The target is a putative pterin-4-alpha-carbinolamine dehydratase from Comamonadaceae.

Target sequence: MNPIHQNRHALSATEIVTQLSKLNGEQAMGWLLIDGALEKSFNFKNFHETIGFVNAVAYICNTENHHPDLAVSYSKCTLRFCTHDFKSLSISDFFCASKVDALLS

Starting nanobody, numbered sequentially along the chain: EVQLVESGGGLVQAGGSLRLFCAASGFTFSDYLDAWLRQAPGKRREWVALISTGGVTNYADSVKDRFTISRDNAKNTVSLQMNSLKPEDTAIYFCARFVPGPPVLWGQGTQVTVSS

Folding the sequences together gives this model.
């Protein structure tokens, strides 16, 4: 049993800035706040590699029981994390984003 | 505290095979995902293979049909069988455990070098 989910709250603006700083660290191309969601785009050589990434992300997110919106094209996948229950960001959005980064950092 | 320790790396000729092992110790979660990732010099880290608690696997396109991830739950070990190795497989290989909530748990890595 993992006690850190389901009791989450919508993060304050200060908390969001803090979490975004931790998530991105010194990355040049990190996650962005766009229209209230945590968003990042990933580029690949071809569709086969792009879909492979999408499947890996699904695997990670299923373990967290927290899922992004995805926009997928031939060589690009854009992920958007948001906590729909709060219509804003929670710590789960940042946990999922960090694990996606672990796949390709 | 869970610790992950990789072994089995080394130097191998192109076309050869190698088997990596990852030993986990400490307490574990009931639902988690184990992975092998790799990082070649000057390149970004990339995932190689994933295996769920239930044994469902997923492979990066570049290694599909050449590498096989497996887990021995009794020994709490994860292994990666690497066949038909190519010079581009040269990298430091890391095992990782994705647990709900906390950051990813990492081993220290094991070097695999494939010579032509």
């Amino acid at each position: 049993m993992n006690p850190i989910h389901q009791n989450r709250h919508a993060l304050s603006a200060t908390e969001i800035v803090t979490q975004l700083s931790k998530l991105n660290g010194e990355q040049a191309m990190g996650w962005l706040l766009i229209d209230g969601a945590l968003e990042k785009s990933f580029n690949f050589k071809n569709f086969h590699e792009t879909i492979g990434f999408v499947n890996a992300v699904a695997y990670i997110c299923n373990t967290e029981n927290h899922h992004p919106d995805l926009a997928v094209s031939y060589s690009k996948c854009t992920l958007r994390f948001c906590t729909h229950d709060f219509k804003s960001l929670s710590i789960s959005d940042f946990f999922c984003a960090s694990k996606v980064d672990a796949l390709l950092s | 505290e869970v610790q992950l320790v990789e072994s089995g790396g080394g130097l191998v000729q192109a076309g050869g095979s190698l088997r990596l092992f990852c030993a986990a110790s400490g307490f574990t979660f009931s639902d988690y995902l184990d992975a092998w990732l790799r990082q070649a010099p000057g390149k970004r880290r990339e995932w190689v293979a994933l295996i769920s608690t239930g044994g469902v696997t997923n492979y990066a396109d570049s290694v599909k049909d050449r590498f096989t991830i497996s887990r021995d739950n009794a020994k709490n070990t994860v292994s990666l069988q690497m066949n038909s190795l190519k010079p581009e497989d040269t990298a430091i290989y890391f095992c990782a455990r994705f647990v709900p909530g906390p950051p990813v748990l990492w081993g220290q890595g094991t070097q695999v070098t494939v010579s032509s």

All structures and binding effects here are computed, and would need experiments to confirm them.

## V56M/T57D

In the binder's CDR2, V56 and T57 both hydrogen-bond through their backbones to target Y59, and V56 also rests against it. What does V56M/T57D do to binding?

It improves predicted binding, so this variant becomes the parent sequence. M56 still rests on Y59, though without the hydrogen bond, while D57 keeps its backbone bond. The flexible methionine may fit the ring better, but the contacts show no clear gain, and neither mutation is tested alone.

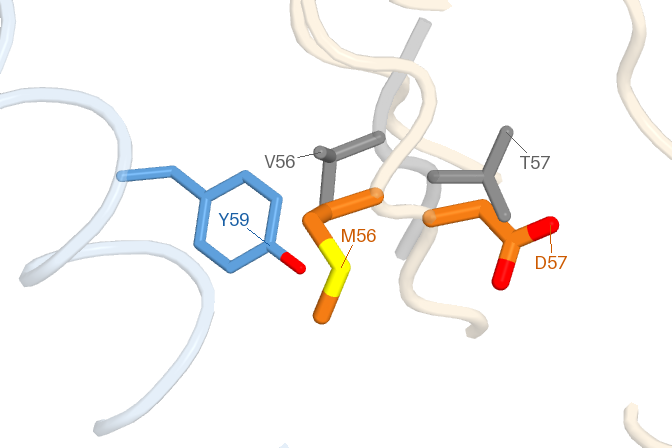
V56M/T57D beside target Y59, with old side chains in gray, new ones in orange and target residues in blue. These views use one predicted model apiece and draw its polar contacts as dashes; the discussion ignores those that don't recur across predictions.

## F98M

F98, in the binder's CDR3, lies against target I60, K99 and A102. What is the consequence of F98M?

Predicted binding is greatly reduced, and no reliable pose emerges. Methionine is hydrophobic too, which suggests that this spot needs the broad, rigid face of a phenyl ring as well as its greasiness.

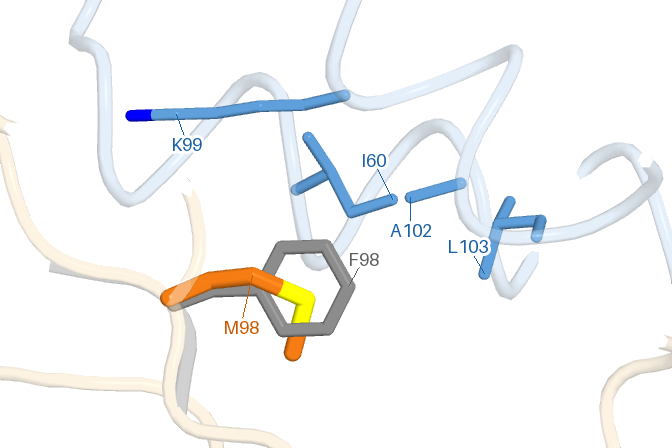
F98M laid onto the earlier pose, with target I60, K99, A102 and L103.

## L33Y/P103L

Binder L33, in CDR1, touches target Y59 and I60, while P103 in CDR3 has no steady partner. Is L33Y/P103L worse than the parent sequence?

No, they are predicted to be comparable, and the parent stays. Y33 keeps target Y59 and reaches N62 and T63, but gives up I60. The new leucine only grazes target K99. With other contacts also coming and going, gains and losses may cancel.

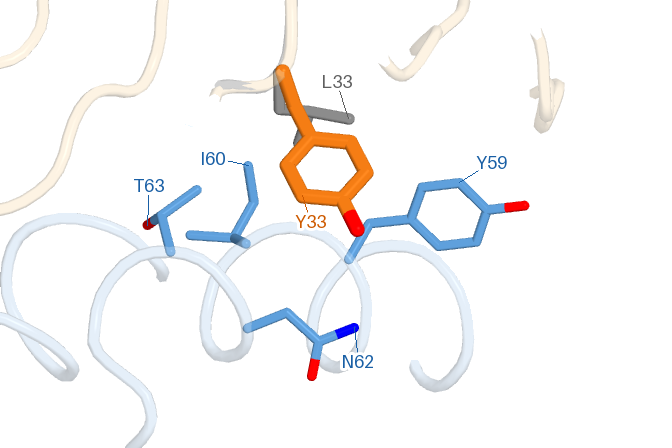
L33Y with target Y59, I60, N62 and T63.

## V99P/P102T

Binder V99 and P102, both in CDR3, hydrogen-bond through their backbones to target K99. Would swapping the parent sequence for V99P/P102T improve the design?

Yes, it is a predicted improvement, and both mutations are carried forward. The backbone bonds to K99 persist. Elsewhere, binder R45 gains a hydrogen bond to the backbone of target D101 while leaving S105, and binder W47 and L50 pick up target F53 and L103, respectively. Proline restricts the backbone, so moving one along the loop may favor the bound shape, though the mutations share the credit.

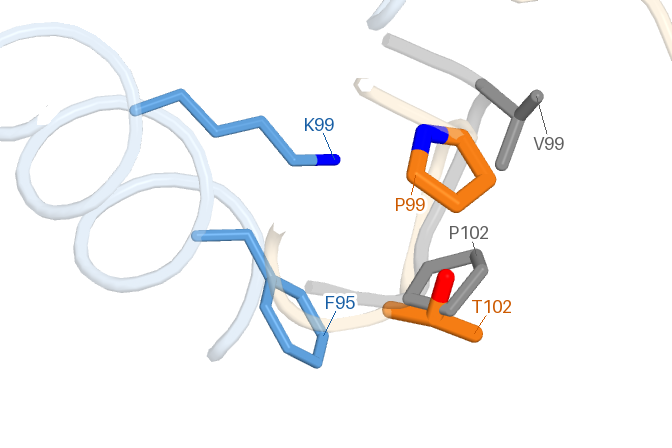
V99P/P102T with target F95 and K99.

## F98H

Binder F98 still sits against target I60, K99 and A102. How does F98H compare with the parent sequence in affinity?

It falls far short in the prediction, with no dependable pose. Histidine offers a flat ring, but a smaller and more polar one. It is probably a poor match for isoleucine, alanine and the hydrocarbon stem of lysine.

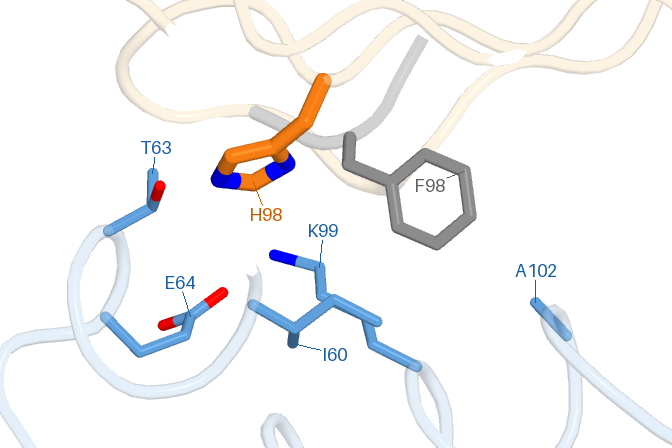
F98H laid onto the earlier pose, with target I60, T63, E64, K99 and A102.

## L50W/F98E

L50, in the binder's CDR2, contacts target A56, Y59 and L103, near the patch of I60, K99 and A102 that binder F98 covers. Does binding rise after L50W/F98E?

No, predicted binding falls sharply, and the binder cannot be placed with confidence. Glutamate could in principle pair with target K99, but it puts a charge on a largely nonpolar patch. Tryptophan may also crowd position 50, although losing F98 could be enough on its own.

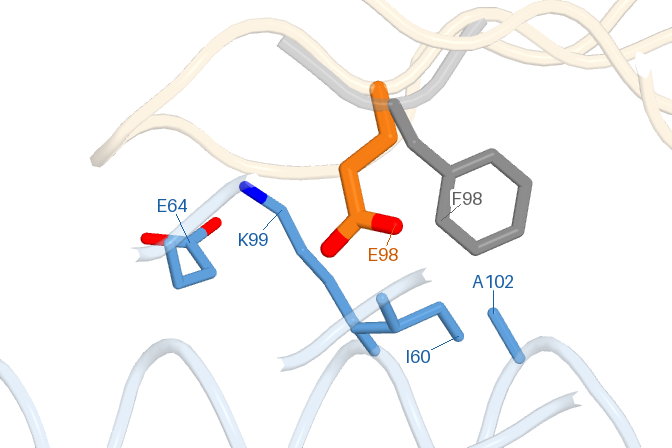
F98E laid onto the earlier pose, with target I60, E64, K99 and A102.

## P99V/P100I

In CDR3, binder P99 makes a backbone hydrogen bond to target K99, and P100 leans on target T63. What does P99V/P100I do to binding?

It badly impairs predicted binding, leaving no credible pose. Removing consecutive prolines probably loosens the loop. Valine served at position 99 in the starting design, but there it had prolines at both 100 and 102.

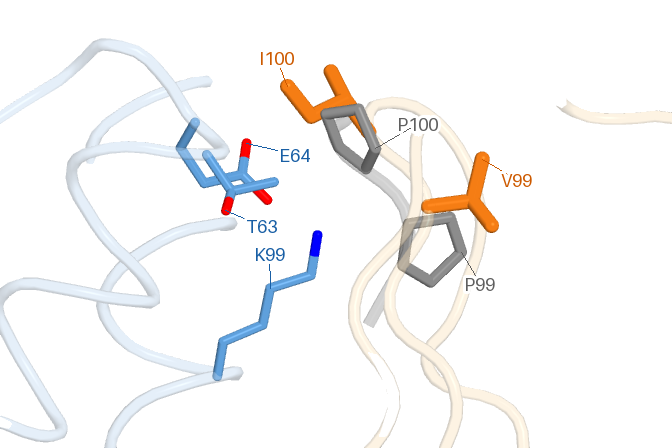
P99V/P100I laid onto the earlier pose, with target T63, E64 and K99.

## P99S

Binder P99 holds target K99 through its backbone. What is the effect of P99S alone?

Predicted binding is much weaker, and no pose is well supported. Serine has the backbone atoms to make the same bond, so proline's likely contribution in this parent sequence is to hold them in position.

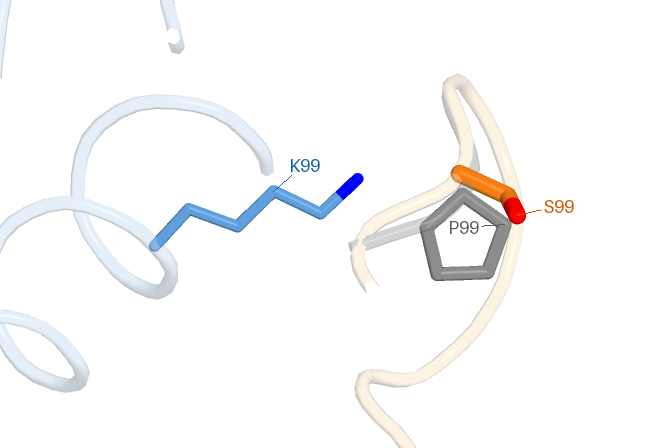
P99S laid onto the earlier pose, with target K99.

## P99L/P103Y

Binder P103 just brushes target F95, a little along the loop from the backbone bond between binder P99 and target K99. Is P99L/P103Y worse than the parent sequence?

Yes, it is predicted to be far worse, with no trustworthy pose. Hydrophobic bulk seems unable to replace proline's constraint at 99, though the tyrosine's own effect cannot be separated out.

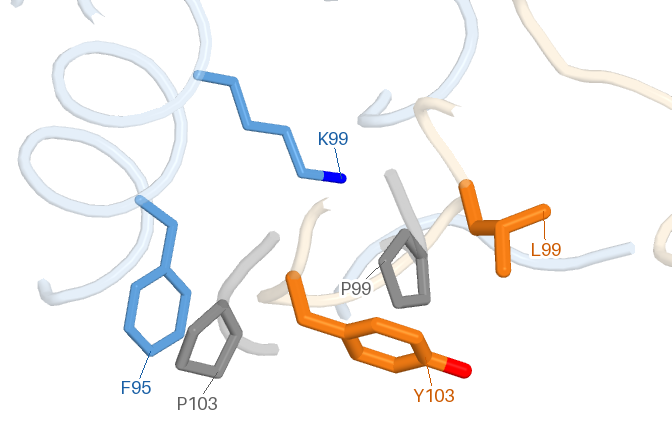
P99L/P103Y with target F95 and K99.

## P99R/T102S

Binder P99 and T102 each form a backbone hydrogen bond with target K99. Would P99R/T102S be an improvement?

No, it is a large predicted setback, and the complex has no convincing pose. Both mutations probably make the loop more flexible, and arginine also brings a positive charge near the target's lysine.

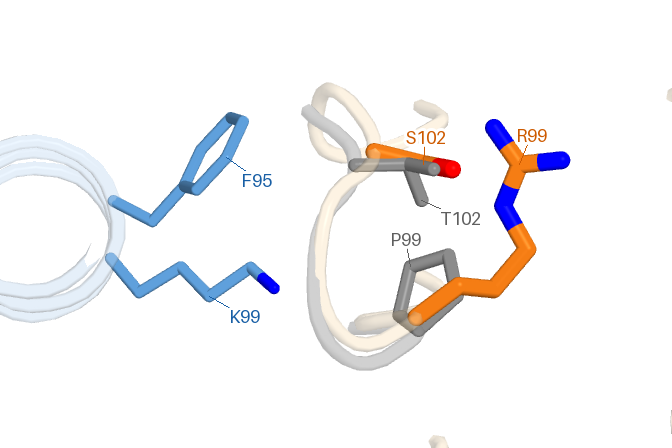
P99R/T102S laid onto the earlier pose, with target F95 and K99.

## F98N

The ring of binder F98 covers target I60, K99 and A102. How does F98N measure up to the parent sequence?

Its predicted affinity is far lower, and no reliable pose is found. A short, polar amide would leave much of the patch uncovered, with little there to satisfy its hydrogen-bonding groups.

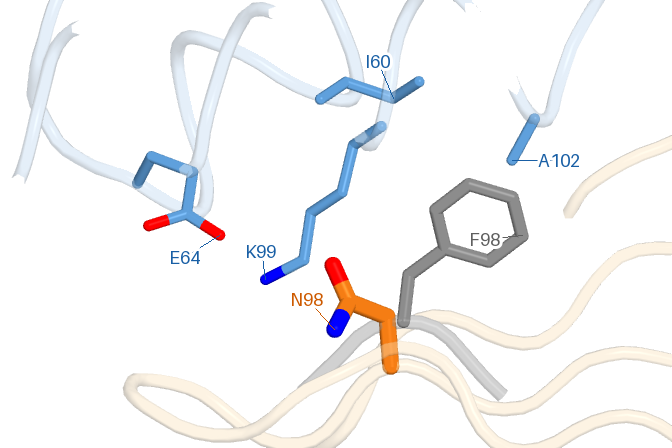
F98N laid onto the earlier pose, with target I60, E64, K99 and A102.

## L50I/F98D

Binder L50 lies on target A56, Y59 and L103, and binder F98 on target I60, K99 and A102. Does binding rise with L50I/F98D?

No, it drops steeply in the prediction, and the pose is uncertain. Isoleucine is a modest change of shape, whereas aspartate replaces a large ring with a small charge. Given the single mutations at 98, aspartate is the likelier cause.

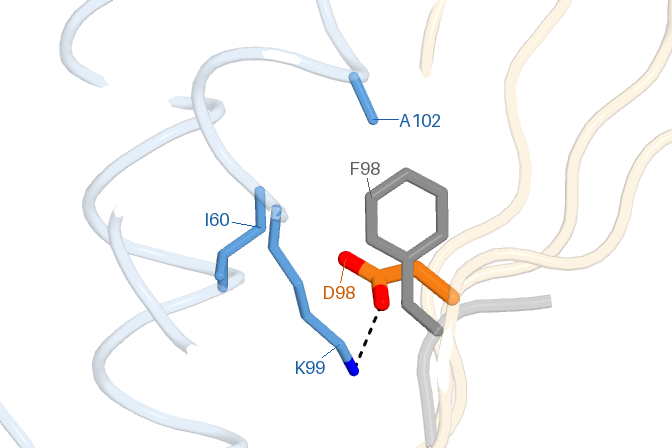
F98D with target I60, K99 and A102.

## D57I/G101Y

Binder D57 in CDR2 and G101 in CDR3 make backbone hydrogen bonds to target Y59 and E64, respectively. What happens to binding with D57I/G101Y?

Predicted binding is greatly impaired. Y101 keeps the bond to E64 and packs against target N2 and E64, but I57 has no steady contact, and binder L50 loses target L103. The missing bond to Y59 may matter, or the loop may need glycine's ability to adopt unusual backbone angles. Either way, the added contacts do not compensate.

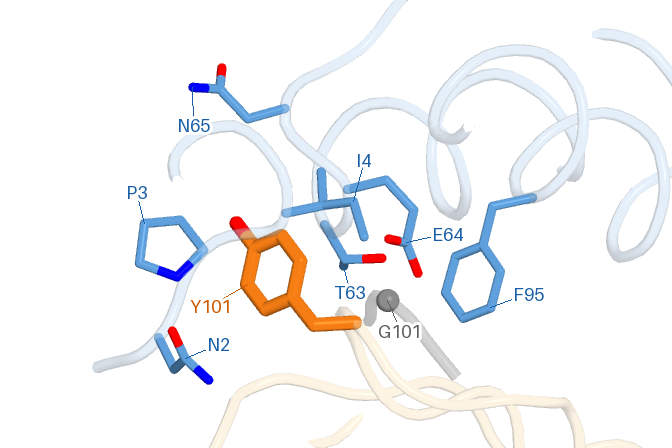
G101Y with target N2, P3, I4, T63, E64, N65 and F95.

## L33F

Binder L33 sits against Y59 and I60 on a target helix. What does L33F mean for binding?

Predicted binding is enhanced, and this variant becomes the parent sequence. F33 keeps both partners and extends to target T63. Its neighbors adjust: binder F98 trades target I60 for L103, while binder L50 lets go of target L103 and P100 of T63. Binder R44 also gains target S105.

The larger nonpolar ring probably covers this helix face better. The earlier tyrosine lost I60, perhaps because of its hydroxyl, but it came with another mutation and in a different parent.

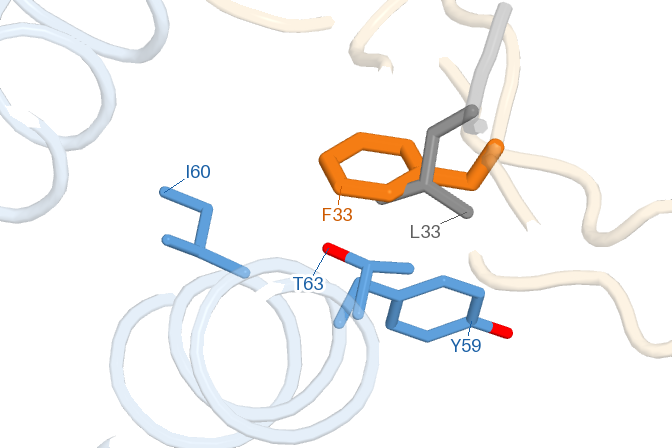
L33F with target Y59, I60 and T63.

## S52N

Binder S52, in CDR2, makes only glancing contact with target Y59. Is S52N worse than the parent sequence?

No, the predictions are similar, and the parent is kept. N52 packs against Y59, but binder D61 now sits near the like charge of target E49. These effects may offset each other, or both may simply be minor.

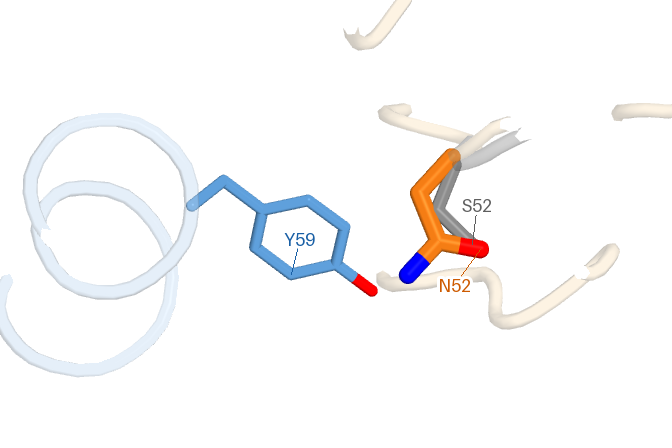
S52N beside target Y59.

## S30D/P103F

Binder S30, in CDR1, skims target M1, and binder P103 skims target F95 and K99. Would switching to S30D/P103F improve the design?

No, it is predicted to be a sideways move, so the parent stays. D30 finds no steady partner. F103 settles on target F95 and S98, while binder F33 loses target T63. Extra packing at the rim seems to bring little net benefit.

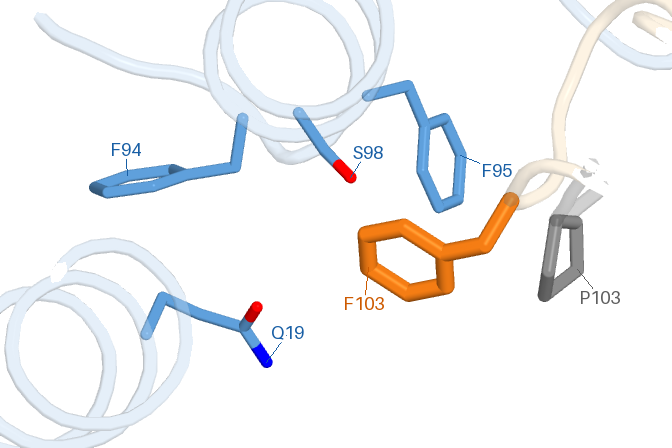
P103F with target Q19, F94, F95 and S98.

## L50Y/N58Y

In CDR2, binder L50 now touches target A56 and Y59, and binder N58 also rests on Y59. How does L50Y/N58Y compare with the parent sequence?

It falls far short in predicted affinity, with no well-defined pose. Two bulky rings may overfill the space along the target helix. This would fit the result with tryptophan at 50, but that position is never changed alone.

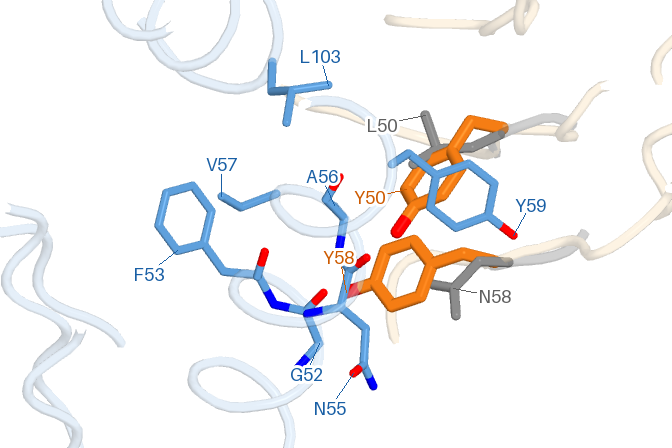
L50Y/N58Y laid onto the earlier pose, with target G52, F53, N55, A56, V57, Y59 and L103.

## D31R/S52K

Binder D31, in CDR1, has no steady target contact, and binder S52 lightly touches target Y59. Does binding rise after D31R/S52K?

No, predicted binding falls a long way, and the nanobody adopts a different pose. R31 forms a salt bridge with target E26, and K52 hydrogen-bonds to the backbone of target G25 and Q27. These polar contacts apparently make a poor substitute for the original hydrophobic packing.

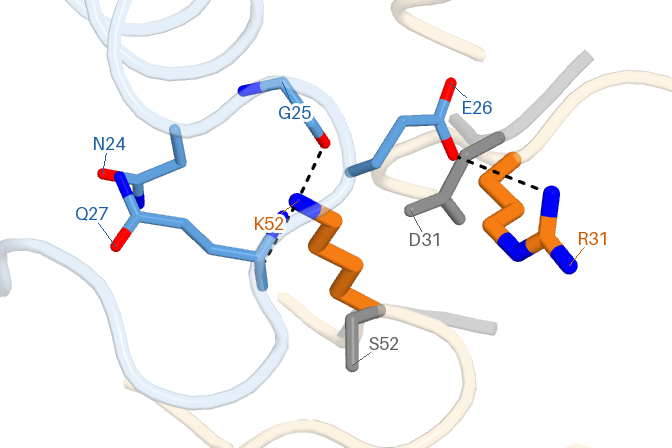
D31R/S52K with the old binder laid onto the new pose, beside target N24, G25, E26 and Q27.

## What this target wants

The best design carries L33F/V56M/T57D/V99P/P102T. It is predicted to bind far better than the starting nanobody, with moderate confidence in the modelled interface.

Final sequence: EVQLVESGGGLVQAGGSLRLFCAASGFTFSDYFDAWLRQAPGKRREWVALISTGGMDNYADSVKDRFTISRDNAKNTVSLQMNSLKPEDTAIYFCARFPPGTPVLWGQGTQVTVSS

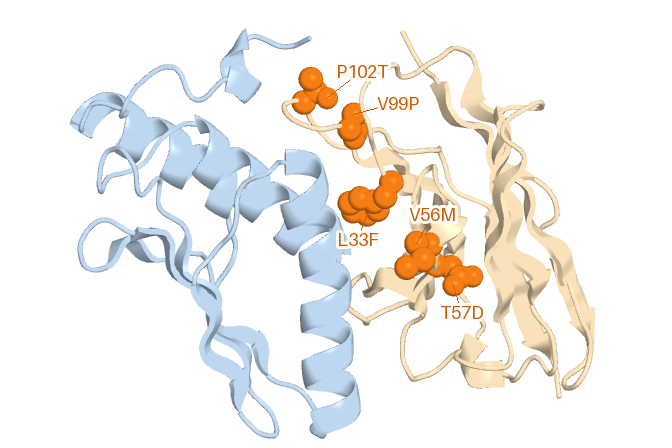
The final complex, with the target in pale blue, the binder in pale orange and the mutated side chains as orange spheres.

The predictions favor hydrophobic coverage of the target's helices, especially A56, Y59, I60, A102 and L103. On the binder, that means phenylalanine at 33 and at 98, where every replacement tried sharply weakens predicted binding. Leucine is the best-supported choice at 50. Binder framework residues L37, R45, W47 and W106 complete the modelled interface near the target's C-terminus, though none is varied.

They also favor backbone hydrogen bonds from a well-shaped loop: binder P99 and T102 to target K99, and binder G101 to target E64. Proline at 99 appears important in this loop, and P100 and G101 are best kept, although each is changed only in a pair. In CDR2, M56 and D57 together are favored beside target Y59.

The changes to avoid, by these predictions, are smaller or polar residues at binder position 98, a loosened CDR3, bulky rings at 50 and 58 together, and paired positive charges at 31 and 52. Extra contacts at the rim, such as those from N52 or F103, bring no clear predicted gain.